# Fitting an Antibody to a Charged Helical Surface

How does a protein grip a surface that water already solvates so well? That was the problem posed by this site on bacterial ribosome hibernation promoting factor. Its helices were crowded with acidic and basic side chains, and burying such groups costs energy.

The target sequence was: MQILITFKNVEPSDYLKTYVEEKLERLEKIMAAPGTADVVFQEEKQRKRVDVKLNGKGIEIHASEEGSAWNEAIDLVVDKVKKQLVRTKDKIQDHRPE

The binder, an antibody Fv, started as: VH: QVQLVQSGAEVKKPGASVKVSCKASGYTFTSLEMNWVRQATGQGLEWMGWMDPLDGKTGYAQKFQGRVTMTRNTSISTAYMELSSLRSEDTAVYYCAREAEFKEGSGPYVEEVWGQGTTVTVSS VL: QSVLTQPPSVSAAPGQKVTISCSGSSSNIGRHLVYWYQQLPGTAPKLLIYSNNKRASGIPDRFSGSKSGTSATLGITGLQTGDEADYYCGTYDSASGREFVFGGGTKLTVL

Folding the sequences together gives this model.
Amino acid sequence: MQILITFKNVEPSDYLKTYVEEKLERLEKIMAAPGTADVVFQEEKQRKRVDVKLNGKGIEIHASEEGSAWNEAIDLVVDKVKKQLVRTKDKIQDHRPE
Amino acid sequence: QVQLVQSGAEVKKPGASVKVSCKASGYTFTSLEMNWVRQATGQGLEWMGWMDPLDGKTGYAQKFQGRVTMTRNTSISTAYMELSSLRSEDTAVYYCAREAEFKEGSGPYVEEVWGQGTTVTVSS
Amino acid sequence: QSVLTQPPSVSAAPGQKVTISCSGSSSNIGRHLVYWYQQLPGTAPKLLIYSNNKRASGIPDRFSGSKSGTSATLGITGLQTGDEADYYCGTYDSASGREFVFGGGTKLTVL
């Protein structure tokens, strides 16, 4: 999966990058084709927000979550993306590529 | 302590089925995916598929599609791999492997856990 | 016959350095995160490297990983006799319907 990561008002973090990349890589196995993801880490005051835009063949998924810790926010947003991806896949599954 | 304990060795005839169990302890069984990997004697590792214990969803390597079934029983924290229509080429050690877990607190912590392996021998 | 190609064996003396290559394609190494595994004789595999170049818990810093284009490399410095093992690279492969694939393995001998 091709992943673009942006830090807004957050110091760039190799840990956060690695964590979200590993989580999103595991989602690619339930996609019909290779995808791309845009991830934005944003902190305002004390809110930690993670936005994910996942794109693939017949797929456009946007999710956003907040948490008191970064791992919490990442876990919540990735789970939300996974749930939407599963719903989208179920609608498309009658037209499998050959 | 995280552990994956697999069922004992099996000897089978061609055409039979085998079901290997993998009992998990020391973590929330439904939180992490389970993979199955096999290795014939003196050969490399071969990935067979994944199973999500939360909902029972699976993805199988194409080589095993139609012959493999991966399941679980969440009440006893146990994953299963069943391989049918066995051939002599299926003689191997079969491993369960839990996906890596990331732990917060002391920086990135990544732990992947493997079972001890189950030897399956297919011979006439 | 893996889509990931590793040398069948490598050897070096204690204290020396060795590298193990893993050659793939744009559908696997060129697109996905690379993992490295160590298998000591008679044991289950153990994760060494994840996310191309990150060490798993408890792995000493003399183990390193890197990735360039469609190739990945495991580096081991300060070789010890206990490093004698089989080493596998692994990654997802989009050409095979996103299966996980292992390299053919490399036997490291420490002489």
């Amino acid at each position: 999966m091709q992943i673009l990561i942006t830090f807004k008002n957050v110091e760039p973090s190799d840990y956060l990058k690695t964590y979200v990349e590993e989580k999103l890589e595991r989602l690619e196995k339930i996609m019909a084709a290779p995808g791309t993801a845009d991830v934005v880490f944003q902190e305002e005051k004390q809110r930690k927000r993670v936005d994910v835009k996942l794109n693939g063949k017949g797929i456009e998924i946007h999710a956003s979550e907040e948490g008191s810790a970064w791992n919490e926010a990442i876990d919540l947003v990735v789970d939300k993306v996974k749930k939407q991806l599963v719903r989208t896949k179920d609608k498309i599954q009658d037209h499998r590529p050959e | 302590q995280v552990q994956l304990v697999q069922s004992g060795a099996e000897v089978k005839k061609p055409g039979a089925s085998v079901k290997v169990s993998c009992k998990a302890s020391g973590y929330t069984f439904t939180s992490l995916e389970m993979n199955w990997v096999r290795q014939a004697t003196g050969q490399g590792l071969e990935w067979m598929g994944w199973m999500d214990p939360l909902d029972g969803k699976t993805g199988y390597a194409q080589k095993f599609q139609g012959r493999v079934t991966m399941t679980r029983n969440t009440s006893i924290s146990t994953a299963y791999m069943e391989l049918s229509s066995l051939r002599s080429e299926d003689t191997a050690v079969y491993y369960c492997a839990r996906e890596a877990e990331f732990k917060e607190g002391s920086g990135p912590y990544v732990e992947e856990v493997w079972g001890q392996g189950t030897t399956v021998t297919v011979s006439s | 016959q893996s889509v990931l190609t590793q040398p069948p064996s490598v050897s070096a003396a204690p204290g020396q350095k060795v590298t193990i290559s893993c050659s793939g394609s744009s559908s696997n190494i060129g697109r996905h995160l690379v993992y490295w595994y160590q298998q000591l004789p008679g044991t289950a595999p153990k994760l060494l490297i994840y996310s191309n170049n990150k060490r798993a818990s408890g792995i000493p810093d003399r183990f390193s990983g890197s990735k360039s284009g469609t190739s990945a490399t495991l580096g081991i410095t300060g070789l010890q006799t206990g490093d004698e093992a089989d080493y596998y690279c692994g990654t997802y492969d989009s050409a095979s319907g996103r299966e996980f694939v292992f390299g053919g393995g490399t036997k490291l001998t420490v002489l």

Every structure and outcome you will meet here was computed, and none was measured. Numbering runs sequentially along each chain. I will label antibody residues heavy or light, so all others belong to the target. Each design was compared with the baseline, meaning the best design up to that point.

## 1. Heavy position 104

E to D at heavy position 104 was expected to lower affinity for the target. This CDR-H3 glutamate had rested against target N71, while the aspartate design could not be placed reliably. Since the charge was unchanged, the shorter reach may have been responsible. The baseline stood.

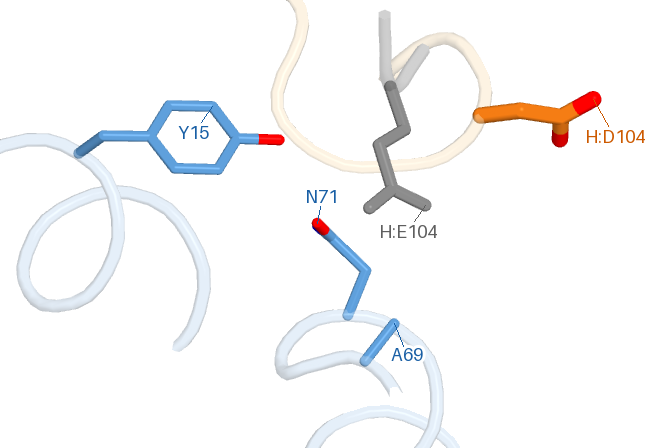
E to D at heavy position 104, with the old side chain gray, the new one orange, and target Y15, A69 and N71 blue. In every panel, a dashed line is a polar contact in that particular model; the text follows the consensus of the predictions, so the two can differ.

## 2. Light position 32

With H to R at light position 32, the binder likely ranked alongside the baseline. In CDR-L1, histidine had hydrogen-bonded to target E25 and E28. Arginine formed salt bridges with them and bonded to the E25 backbone, perhaps gaining only enough to repay the cost of shedding water. Histidine stayed.

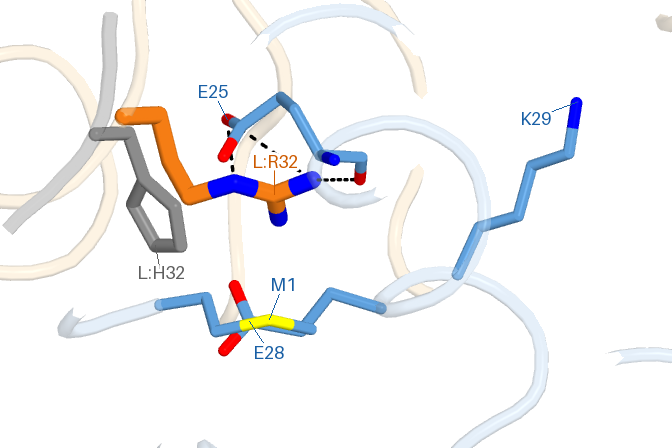
H to R at light position 32, beside target E25 and E28.

## 3. Light position 51

S to N at light position 51 was predicted to be highly unfavorable for binding. This CDR-L2 serine had made a backbone hydrogen bond with target E22. The asparagine design gave no trustworthy pose, so I can only suggest that a larger side chain crowded that close approach. Serine was retained.

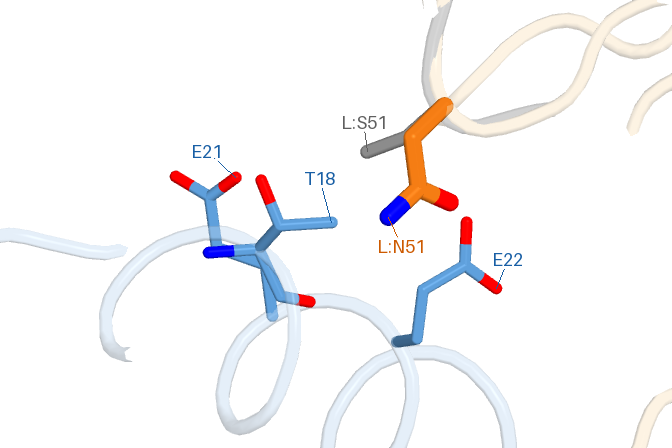
S to N at light position 51, laid onto the baseline pose near target T18, E21 and E22.

## 4. Light position 50

Compared with the baseline, the binder carrying Y to D at light position 50 showed a large loss of predicted affinity. The framework tyrosine had lain against target T18 and E22. No dependable pose emerged, but aspartate presumably gave up that packing and brought a repelling charge toward E22. The edit was dropped.

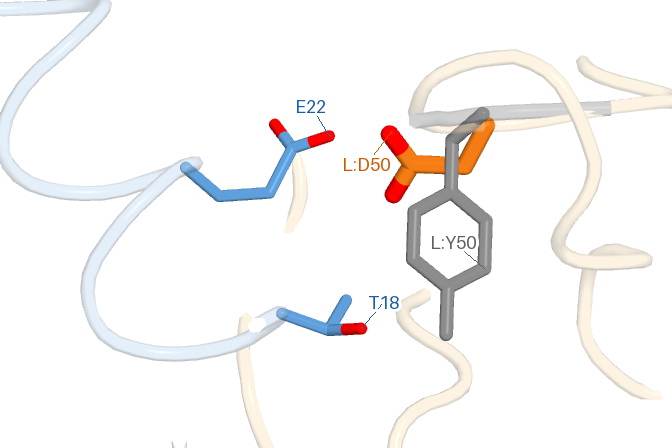
Y to D at light position 50, overlaid on the baseline pose with target T18 and E22.

## 5. Heavy position 100

Once A to M was swapped in at heavy position 100, the antibody ended up a much stronger predicted binder. Alanine, in CDR-H3, had only grazed target R26, whereas methionine packed against E22, probably filling spare room. Nearby, heavy E99 gained a salt bridge to target K23, and heavy F102 a backbone hydrogen bond to N71. This became the baseline.

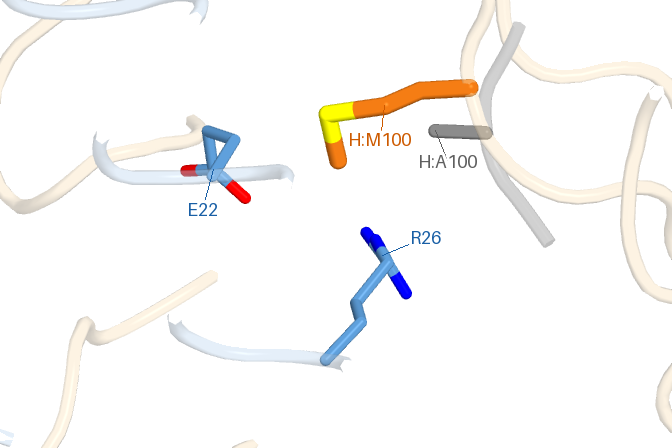
A to M at heavy position 100, with target E22 and R26.

## 6. Heavy position 108

Within the binder, the P to V edit at heavy position 108 did not appreciably alter computed affinity. Proline had just brushed target Y15, and valine sat more fully against it. That added CDR-H3 contact apparently counted for little, and proline remained.

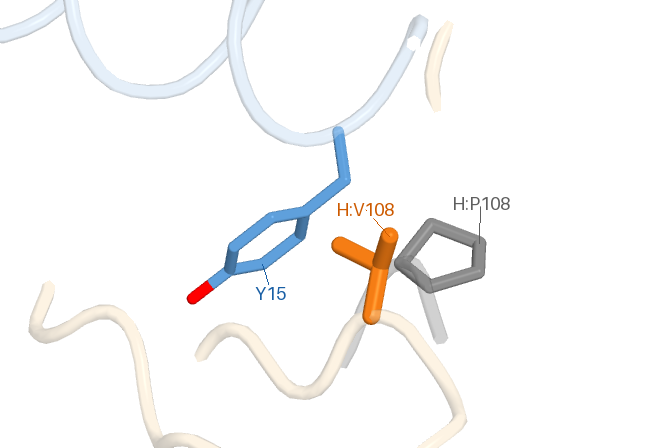
P to V at heavy position 108, next to target Y15.

## 7. Light position 98

R to I at light position 98 was expected to raise affinity. The CDR-L3 arginine had hydrogen-bonded to the target backbone at E28, M31 and A32. Isoleucine surrendered those bonds but kept the packing against E28 and K29, while light L33 gained a backbone hydrogen bond to E25. Removing a positive charge beside target K29 may have outweighed the lost bonds. The edit joined heavy M100 in the baseline.

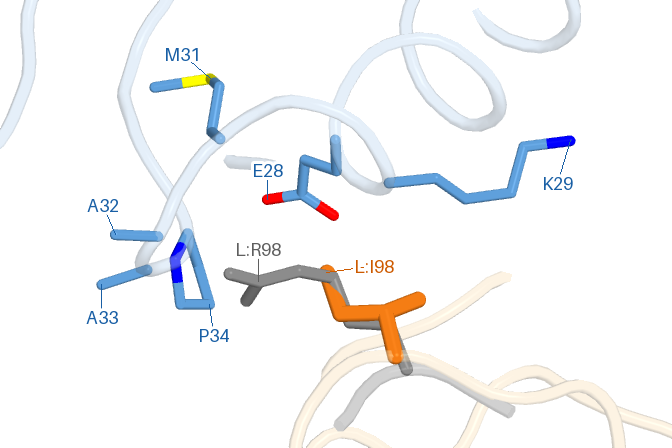
R to I at light position 98, among target E28, K29, M31 and A32.

## 8. Heavy position 33

With E to G at heavy position 33, the binder likely ranked below the baseline. The CDR-H1 glutamate had formed a salt bridge with target K29, and glycine held no lasting contact. Although hydrogen bonds came and went elsewhere, the likelier cost was losing that bridge, along with the one from heavy E99 to target K23. Glutamate stayed.

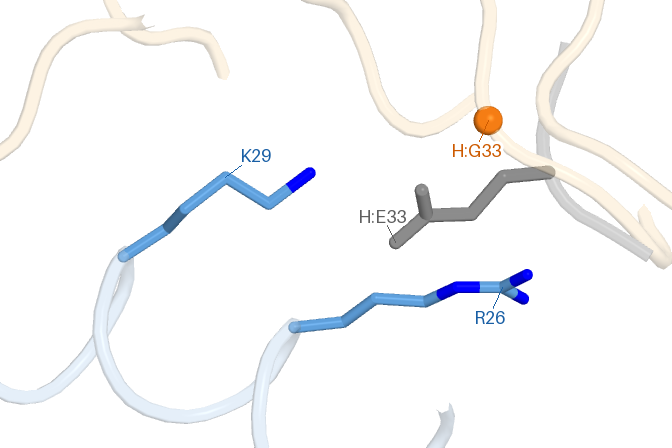
E to G at heavy position 33, with target R26 and K29.

## 9. Light position 54

K to S at light position 54 was modelled as unfavorable for binding. Lysine had reached from CDR-L2 to make a salt bridge with target D14. Serine merely skimmed T18 and seemed too short to engage D14, though contacts also shifted elsewhere. The baseline was unchanged.

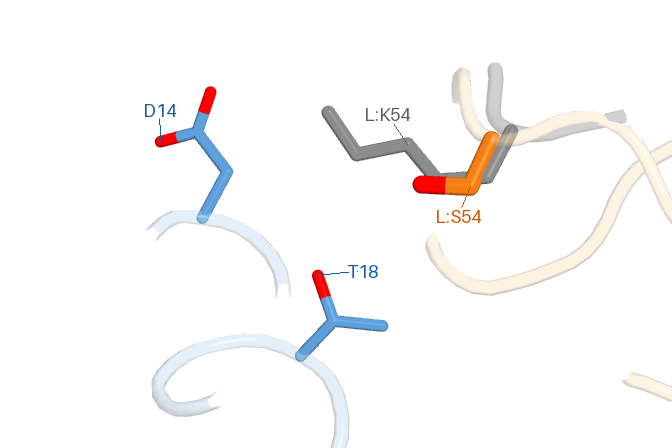
K to S at light position 54, near target D14 and T18.

## 10. Light position 35

Relative to the baseline, the binder carrying Y to F at light position 35 showed a steep loss of computed affinity. Notice how little was removed from CDR-L1: a hydroxyl group. The ring still lay against target E22, but its hydrogen bond vanished and the pose moved. Covering a carboxylate without offering it a donor was probably costly. Tyrosine was kept.

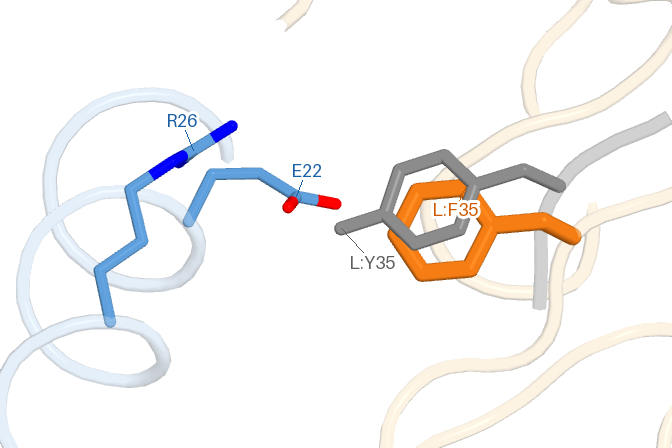
Y to F at light position 35, beside target E22 and R26.

## 11. Heavy position 102

With F to S swapped in at heavy position 102, the antibody ended up a far weaker predicted binder. The CDR-H3 phenylalanine had spread across target Y15, T18, Y19 and E22, with a backbone hydrogen bond to N71. Serine touched only Y19. New light-chain hydrogen bonds to the target backbone apparently could not replace that packing, and the edit was discarded.

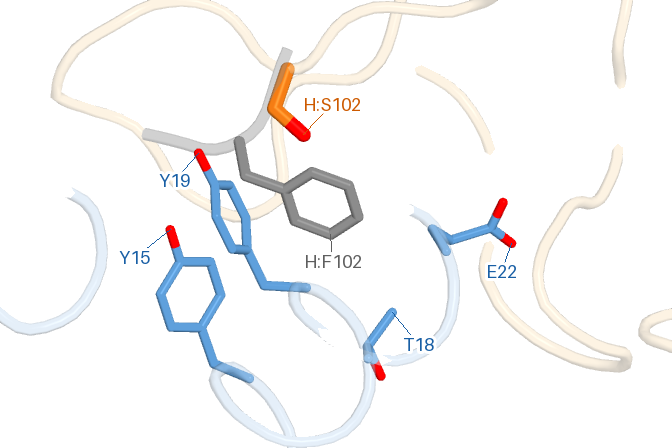
F to S at heavy position 102, with target Y15, T18, Y19 and E22.

## 12. Heavy position 102

At that same heavy position 102, the F to M edit left modelled affinity essentially unaltered. Methionine lost the contacts with target Y15 and N71 but still covered T18, Y19 and E22. Set beside serine, this suggested that nonpolar bulk mattered more than aromaticity. The baseline kept phenylalanine.

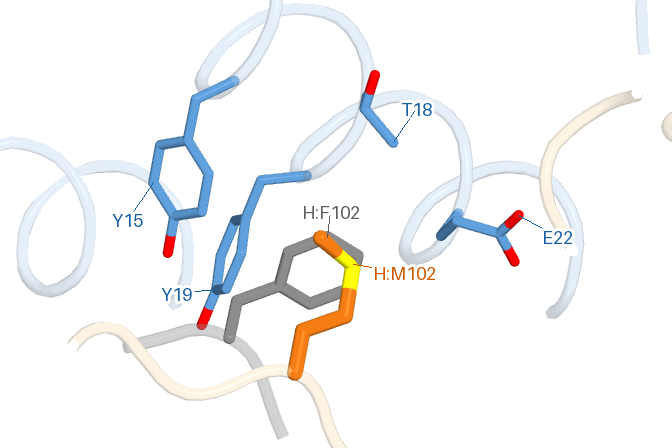
F to M at heavy position 102, among target Y15, T18, Y19 and E22.

## 13. Heavy position 57

K to L at heavy position 57 was expected to raise affinity for the target. In CDR-H2, lysine had leaned on target V86, whereas leucine settled against I30. Heavy W50 also reached I30, while light Y92 gained packing against target K29, and light S94 against P34. A snugger hydrophobic patch plausibly explained the gain. The edit entered the baseline.

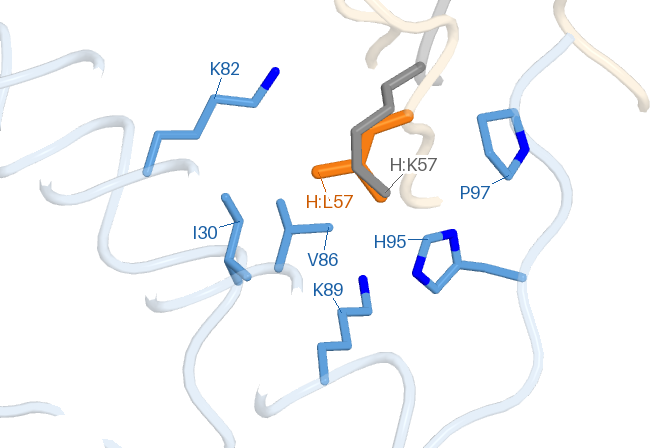
K to L at heavy position 57, with target I30, K82 and V86.

## 14. Heavy position 104

With E to Q at heavy position 104, the binder likely ranked level with the baseline. Glutamate had by now been touching target Y15 and N71, and glutamine preserved the N71 contact. Recall that aspartate kept the charge and fared worse, so length seemed to matter more than charge here. Glutamate remained.

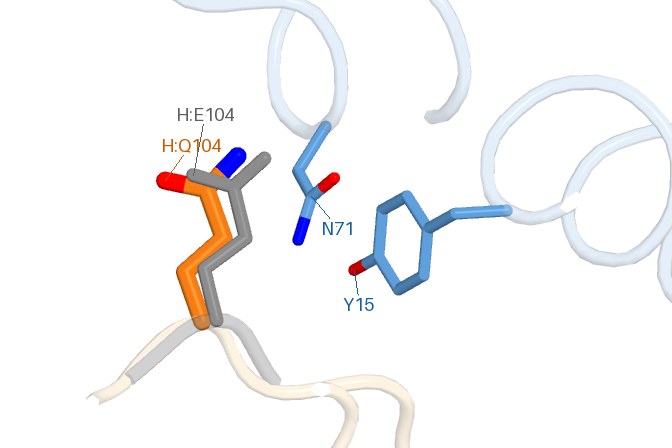
E to Q at heavy position 104, near target Y15 and N71.

## 15. Light position 54

Against the baseline, the binder carrying K to H at light position 54 showed no real change in predicted affinity. Histidine replaced the salt bridge to target D14 with a hydrogen bond and packed against D14 and T18, while light Y50 let go of T18. Given the serine result, some polar contact with D14 appeared to be what counted. Lysine stayed.

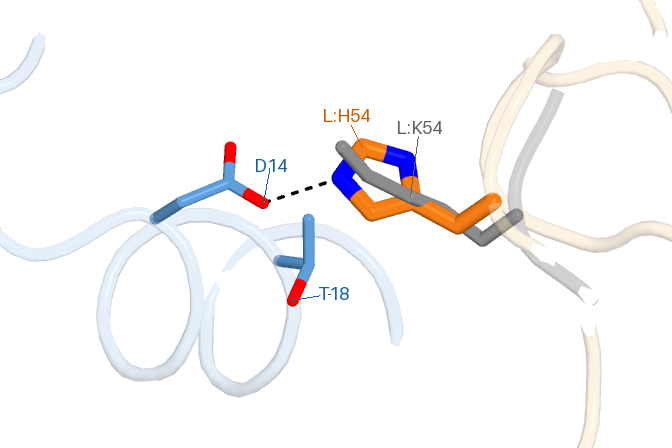
K to H at light position 54, beside target D14 and T18.

## What the predictions favored

The best overall was design 13, predicted to bind far better than the start. It carried A to M at heavy position 100, R to I at light position 98, and K to L at heavy position 57.

Its sequence was: VH: QVQLVQSGAEVKKPGASVKVSCKASGYTFTSLEMNWVRQATGQGLEWMGWMDPLDGLTGYAQKFQGRVTMTRNTSISTAYMELSSLRSEDTAVYYCAREMEFKEGSGPYVEEVWGQGTTVTVSS VL: QSVLTQPPSVSAAPGQKVTISCSGSSSNIGRHLVYWYQQLPGTAPKLLIYSNNKRASGIPDRFSGSKSGTSATLGITGLQTGDEADYYCGTYDSASGIEFVFGGGTKLTVL

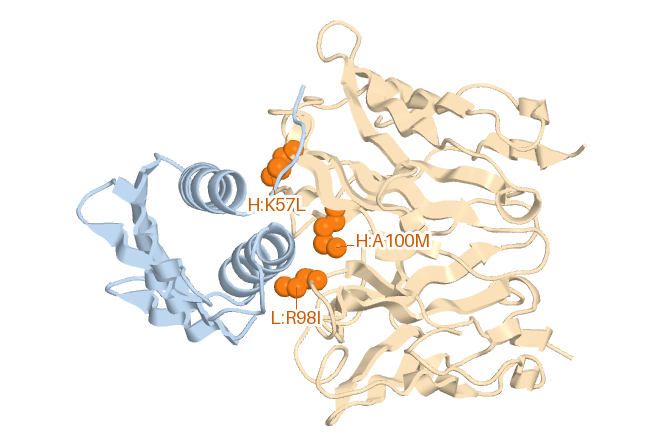
The final complex, with the target pale blue, the binder pale orange, and side chains that differ from the start as orange spheres.

So what did this target want? The predictions favored enclosing target E22 while satisfying its carboxylate, using tyrosine's hydroxyl at light 35, tyrosine's ring at light 50, a small serine at light 51, and methionine at heavy 100. They also favored nonpolar bulk even on this charged surface: phenylalanine or methionine at heavy 102 over target Y19, leucine at heavy 57 against I30, and isoleucine at light 98 along E28 and K29.

Among polar groups, they favored an acid at heavy 33 for target K29, lysine or histidine at light 54 for D14, and the length of glutamate or glutamine at heavy 104. They argued against shortening those side chains, enlarging light 51, stripping bulk from heavy 102, and confronting target E22 with an acid or depriving it of a hydrogen-bond donor.